Scientist: The target is a pentapeptide repeat-containing protein from Oscillatoriales, or possibly one domain of it, and the binder is a nanobody.

Target: MEYIYLTSTELLERYKAGERNFAGIGLKRPSKAGILLKDVDLSGIDLSRANLIGIGLERINLNGAKLQGTWLYNSFLRDVNLSHANLSNANLRRCIWSGVDLSHALMNGTILFESTLRDANLAYTDFEQALLIRSTLRGAINIEHCRMWGAFVLHLFMPDGTVDEGPRFVNYPQCNEQLR

Starting nanobody: QVQLQESGGGLVQPGGSLRLSCAASGFTVRDSYMYWVRQAPEKGLEWVSTIDPEEGITYYKDSVKGRFTVSRDNAKNTLYLQMNSLKPEDAAQYYCAKLERRFLEGTGRVRLTDYRGQGTQVTVSS

Predicted starting complex, target first:
């Protein structure tokens, strides 16, 4: 099935007009790599199952966004607010994210393969049953209540920079705990 | 039903080579997260290598990097582990494994499980 593609301008115009349901759309990538959207408020937007492959975002408010099953492969996010976002089953392969607020985000079944989530806020983030393979959470903060139960871990840089080699299914409830 | 059958083990001299095969049925190797693990006597399971189905990206434990190569033949639905420059410390029972992501309809949630074959023995004479 092909996506219906919108430009970033079209998306912003419709969002400002009150539209929130953009499930399953694709965003047209610019011919030049770089930041597609900067300094905008898209809180509560529904981009579930959208094609956002290769998207670049900087200082975007995506608080409470619905991103279930969204394709974020090769995405670059800097200082994006994803607090309370639903990223369940999203594809985050080869993403490069820095300073992203993932507090209270749902990331069950999310795929992180060869991905960087540096300096993320992980307060109450739900990584249960996520794939965390060859990825880094270095510099993450507020990890006290982050959950990883049932996640599959292989070569994961933990928030403190230590490496969890795996392979293993996580059998402890919080991100900062280790197997006994 | 998911089945994994390893073969290709045997006795080899140090510096020798072996090619392990993992014949799969009940699922498609091309679409699956698969990995090799090994177990020497009186030791726990040790990870060896992984292949990601999305782009076929491979990853290796440092001690085997440059000596071992994981690959797949999608037409034969088979995963391979080419082991070169074998050392006595590589002697072990080798298993291939499949990671399954099962979507729970109606909830949007995923459950992870794995399956492992019976293994094949690699012995390196010293």

What is the site like?

Colleague: It spans strands and loops, with hydrophobic target residues such as F113, L131, F152 and F169 alongside charged ones such as R93, E128 and R134. Numbering is sequential along each chain and follows no antibody scheme. Every structure and outcome here is predicted, and none is measured.

Scientist: The first design combines R101W, F103T and V110H in CDR3. Binder R101 hydrogen-bonds to the target's G109 backbone and touches I111 and L131, F103 meets target N89, and V110 touches target G109 while its backbone bonds to N108. What happens?

Colleague: The predicted effect is negative, so the starting design remains the incumbent, the best so far. No reliable pose emerges. Losing the arginine's hydrogen bond may contribute, but the three substitutions cannot be separated.

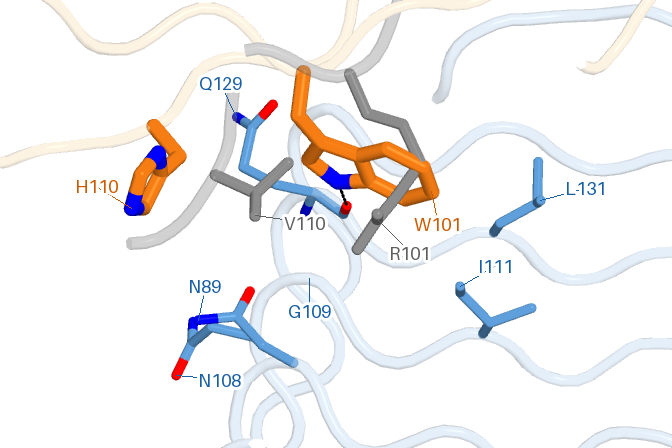
R101W and V110H near target N89, N108, G109 and I111, with old side chains gray, new ones orange and target residues blue. These views use one predicted model apiece and draw its polar contacts as dashes; the discussion ignores those that don't recur across predictions.

Scientist: What about Y33D with G108A? In CDR1, Y33 hydrogen-bonds to target R93 and rests on L131, while G108 in CDR3 grazes target N89.

Colleague: This has a strongly negative predicted effect, and the nanobody cannot be placed with confidence. Aspartate might seem a good partner for arginine, but it plausibly puts a charge against hydrophobic surface.

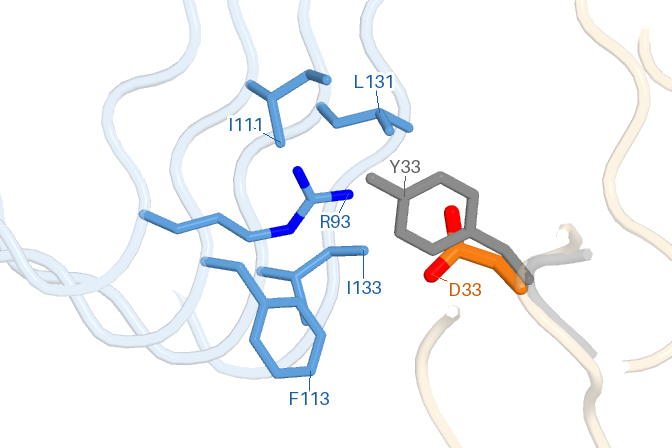
Y33D laid onto the earlier pose, near target R93, F113 and L131.

Scientist: Next are Y35M, E54W and L99M, one in each CDR. Y35 touches target F152, E54 lies against target W71 and R93, and L99 contacts target L131, F152 and F169.

Colleague: The prediction is strongly negative, with no dependable pose. Two contacts with target F152 change together, and flexible methionines may fit there less well, though the bulky tryptophan could also be responsible.

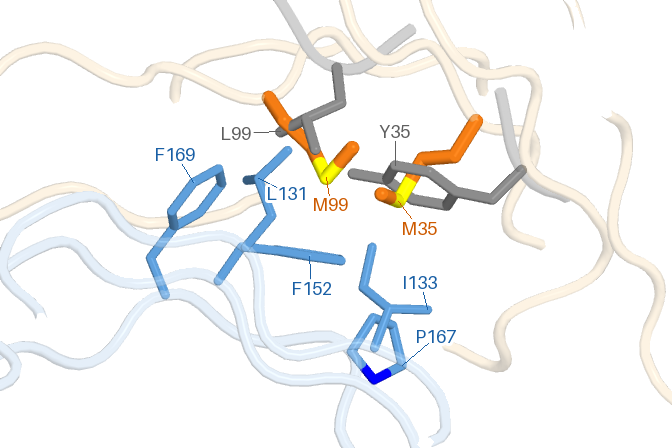
L99M and Y35M near target L131, F152 and F169.

Scientist: And D114F alone? This CDR3 aspartate sits against target F169.

Colleague: Its predicted effect is strongly negative, and no convincing complex forms. An aromatic neighbour does not guarantee room for another ring. The aspartate may help shape CDR3, although its one target contact doesn't explain so large a loss.

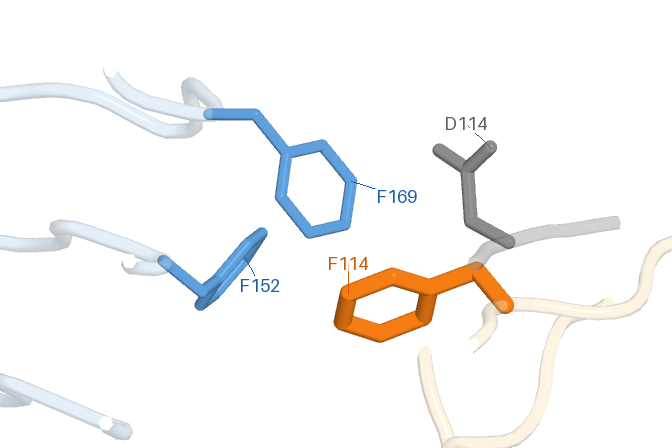
D114F beside target F152 and F169.

Scientist: How does L112H fare? In CDR3, L112 touches target Q129, L131, A151 and F169, and its backbone hydrogen-bonds to Q129.

Colleague: The effect comes out strongly negative, leaving the pose unresolved. Histidine could keep a backbone bond, so the likelier problem is a polar ring in a largely hydrophobic patch.

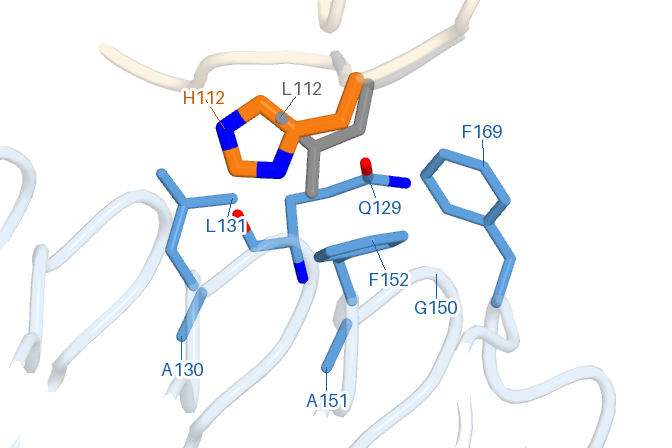
L112H among target Q129, L131, A151 and F169.

Scientist: In CDR2, Y59 leans on target R134. What does Y59L do?

Colleague: The predicted effect is positive, and this design becomes the incumbent. Leucine keeps the R134 contact and adds target F113 and E114, while binder D62 gains a salt bridge to R134. The smaller, branched side chain probably lets CDR2 settle more closely.

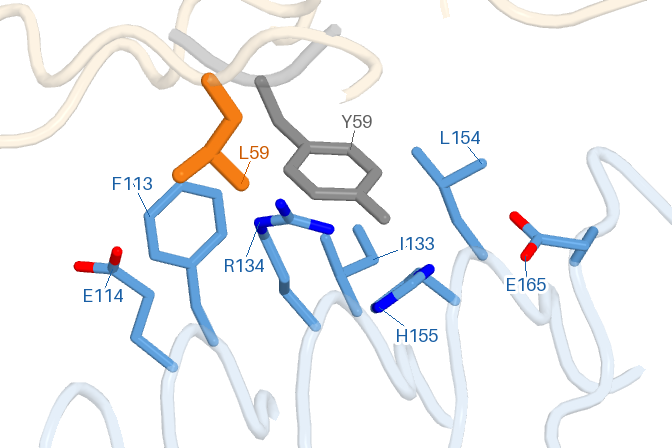
Y59L near target F113, E114 and R134.

Scientist: On that background, consider Y33W and L99F. Binder Y33 now touches target F113 and I133, and L99 still meets target L131, F152 and F169.

Colleague: Together they are strongly negative in the prediction, with no trustworthy pose. Both enlarge side chains that already touch the target, so crowding at either position is a reasonable guess.

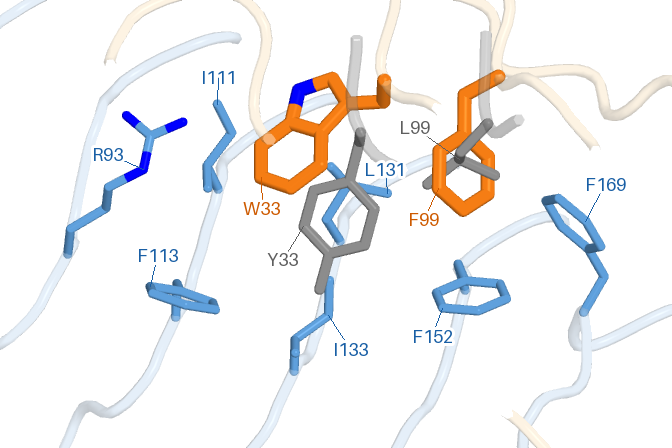
Y33W and L99F near target F113, I133, F152 and F169.

Scientist: What of R109L and R111G in CDR3? Binder R109 touches target N108 and forms salt bridges with D126 and E128, while binder R111 only brushes target Q129.

Colleague: The pair has a negative predicted effect. The leucine contacts target G109 and Q129, and the glycine's backbone bonds to Q129, but the salt bridges disappear, as does the bond from binder V110 to target N108. Those acidic residues probably favor a positive partner.

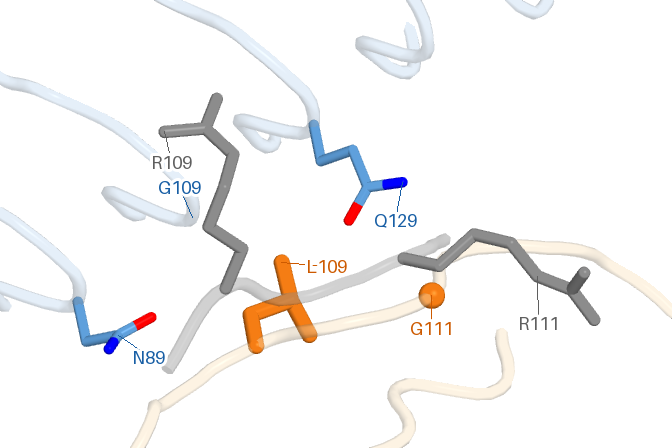
R109L and R111G near target N89, G109 and Q129, with the old binder laid onto the new pose.

Scientist: Another design has E54D, L59Y and E105G. Binder E54 touches target W71 and R93, L59 touches target F113, E114 and R134, and E105 in CDR3 has no stable contact.

Colleague: The predicted effect is negative. Neither D54 nor G105 holds a contact, and Y59 misses target R134. Binder E55 also lets go of target Y73, and binder I57 of target F113. Undoing the helpful leucine likely costs something, and aspartate may be too short at 54.

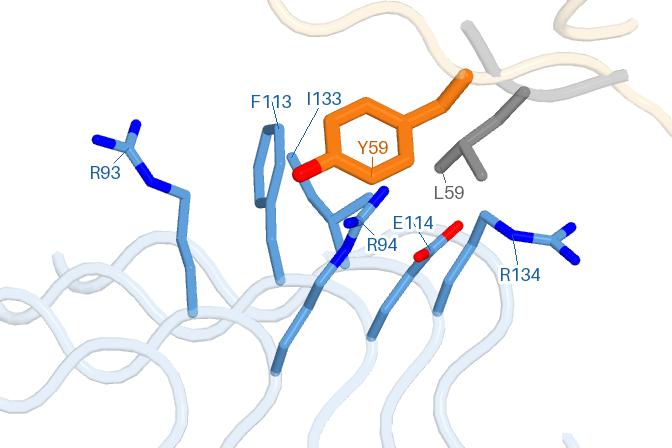
L59Y near target F113, E114 and R134.

Scientist: Then Y33L with V110Y? Binder Y33 lies on target F113 and I133, and V110 touches target G109, with a backbone bond to N108.

Colleague: Here the prediction is positive, and both substitutions join the incumbent. L33 keeps both hydrophobic contacts, while Y110 retains the valine's interactions and adds packing and a hydrogen bond with target N89. That addition may explain the gain, but neither substitution is tested alone.

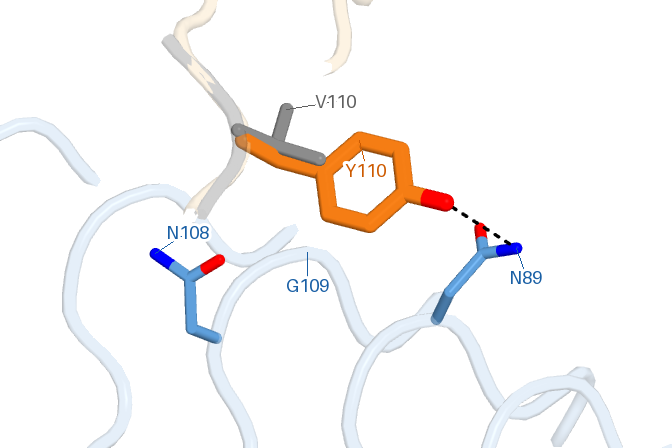
V110Y beside target N89, N108 and G109.

Scientist: Now take E54Y, I57T and E105R. E54 rests on target W71 and R93, its CDR2 neighbour I57 meets target R94 and F113, and E105 has no steady partner.

Colleague: Their predicted effect is positive, so all three are carried forward. Y54 reaches target Y73 as well as W71 and R93, T57 keeps only target F113, and R105 makes no lasting contact. Some packing is lost, between binder L33, D52 and E55 and target F113, R93 and Y73, respectively. A ring among two aromatics and an arginine plausibly outweighs that, though the credit belongs to the set.

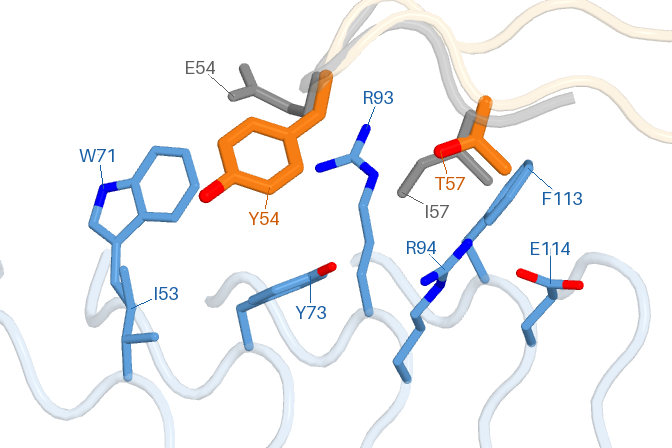
E54Y and I57T near target W71, Y73, R93 and F113.

Scientist: What follows from Y54G and L59Y? Binder Y54 covers target W71, Y73 and R93, and L59 covers target F113, E114 and R134.

Colleague: A large negative effect is predicted. Glycine holds no contact, and Y59 hydrogen-bonds to target E114 but leaves F113. Binder L33 shifts from target I133 to F113 and L112 gains target A151, while binder E55 and T57 lose their holds on Y73 and F113. Removing the ring at 54 may help unseat CDR2.

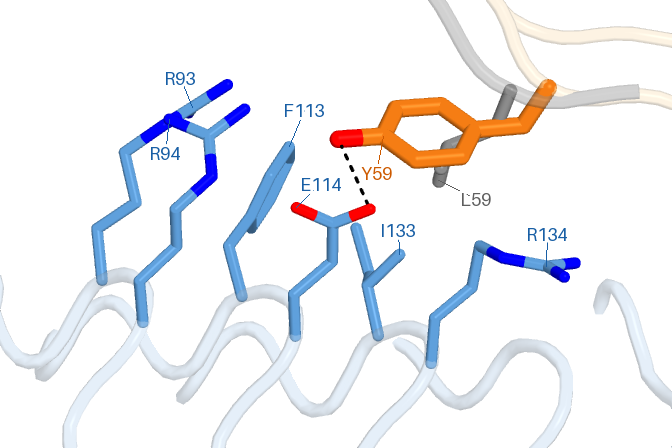
L59Y among target F113, E114, I133 and R134.

Scientist: How about L99I and R111Y? Binder L99 contacts target L131, F152 and F169, and R111 skims target Q129.

Colleague: The predicted effect is about neutral, and the incumbent stays. I99 keeps target F152 and F169 but loses L131, while Y111 settles against target Q129. Either both changes are minor or a loss and a gain cancel.

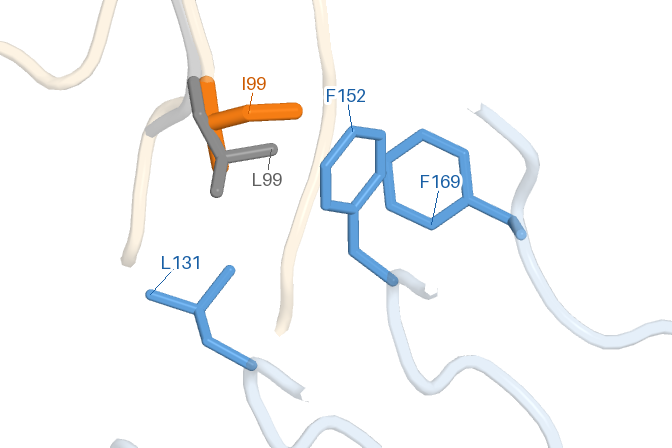
L99I beside target L131, F152 and F169.

Scientist: And Y54N with L59H? These replace the tyrosine on target W71, Y73 and R93 and the leucine on target F113, E114 and R134.

Colleague: The prediction is sharply negative. N54 makes no steady contact, and H59 leaves target F113 while hydrogen-bonding to E114 and R134. Binder D52 gains a salt bridge to R134, and binder L33, E55, T57 and L112 change as in the glycine design. The extra polar bonds apparently cannot replace the lost packing.

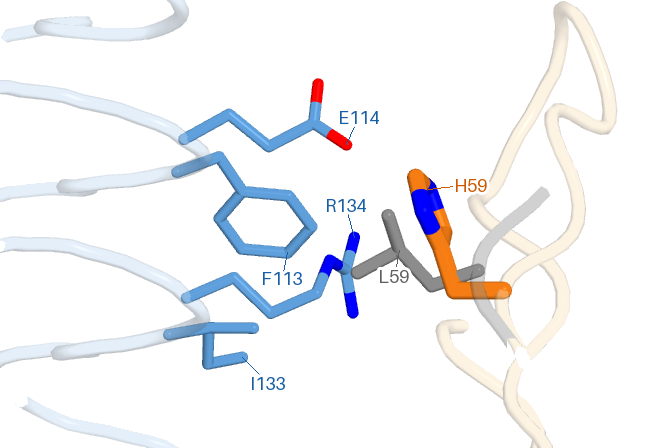
L59H near target F113, E114 and R134.

Scientist: Consider D52A, Y54L and T113I. In CDR2, D52 forms a salt bridge with target R93 and touches F113, and Y54 meets target W71, Y73 and R93. Binder T113 in CDR3 just reaches target F169.

Colleague: That combination has a strongly negative predicted effect and yields no reliable pose. Target R93 loses both an acidic and an aromatic partner, a plausible cause that this design cannot isolate.

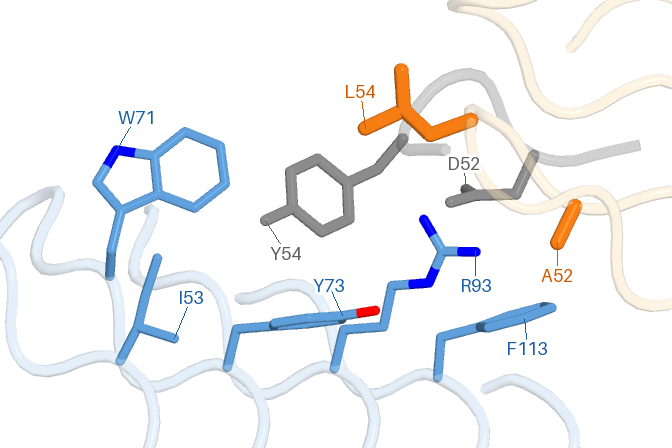
Y54L and D52A near target W71, Y73, R93 and F113.

Scientist: What about Y35R and T113N? Binder Y35 rests on target F152, and T113 has that faint contact with target F169.

Colleague: The predicted effect is strongly negative, and the placement is uncertain. Putting a charged side chain against hydrophobic surface at F152 seems the likelier cause, though the asparagine may contribute.

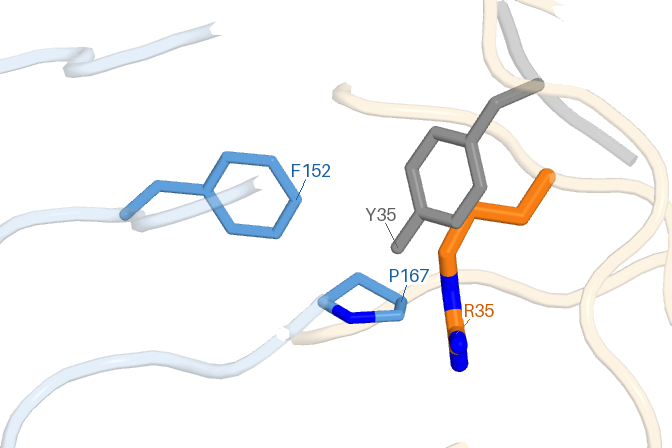
Y35R beside target F152 and P167.

Scientist: Which design is best overall?

Colleague: The incumbent carrying Y33L, E54Y, I57T, Y59L, E105R and V110Y. It is predicted to be far better than the start, with a confidently modelled interface.

Final nanobody: QVQLQESGGGLVQPGGSLRLSCAASGFTVRDSLMYWVRQAPEKGLEWVSTIDPYEGTTLYKDSVKGRFTVSRDNAKNTLYLQMNSLKPEDAAQYYCAKLERRFLRGTGRYRLTDYRGQGTQVTVSS

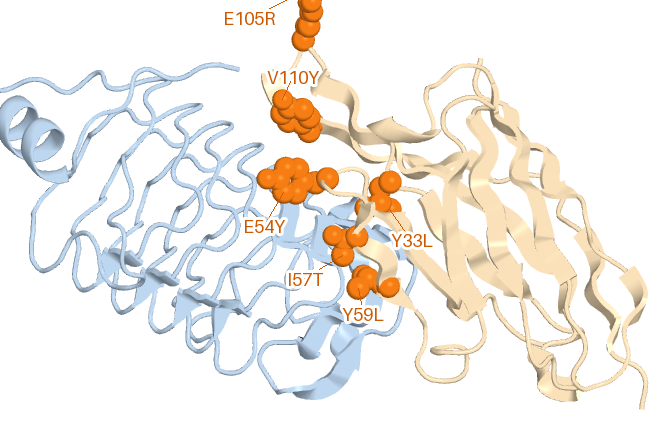
The whole final complex, with the target pale blue, the binder pale orange and side chains that differ from the start as orange spheres.

Scientist: So what does this target want from a binder?

Colleague: The predictions favor well-fitted hydrophobic side chains: binder Y35, L99 and L112 over the target's L131, F152 and F169 patch, L33 on target I133, and framework W47 on target L154. Leucine at binder 59, beside target F113, is the only gain traced to a single substitution.

Around these, they favor binder tyrosines at 54, against target W71, Y73 and R93, and at 110, against target N89. They also favor keeping binder D52 paired with target R93, R109 with target D126 and E128, and R101 bonded to the target's G109 backbone, although this evidence comes from combined substitutions.

They disfavor histidine at binder 112 and phenylalanine at 114, each on its own. Less certainly, they argue against charge at 33 or 35, larger rings at 33 and 99 together, short side chains at 54, and trading hydrophobic packing at 59 for hydrogen bonds.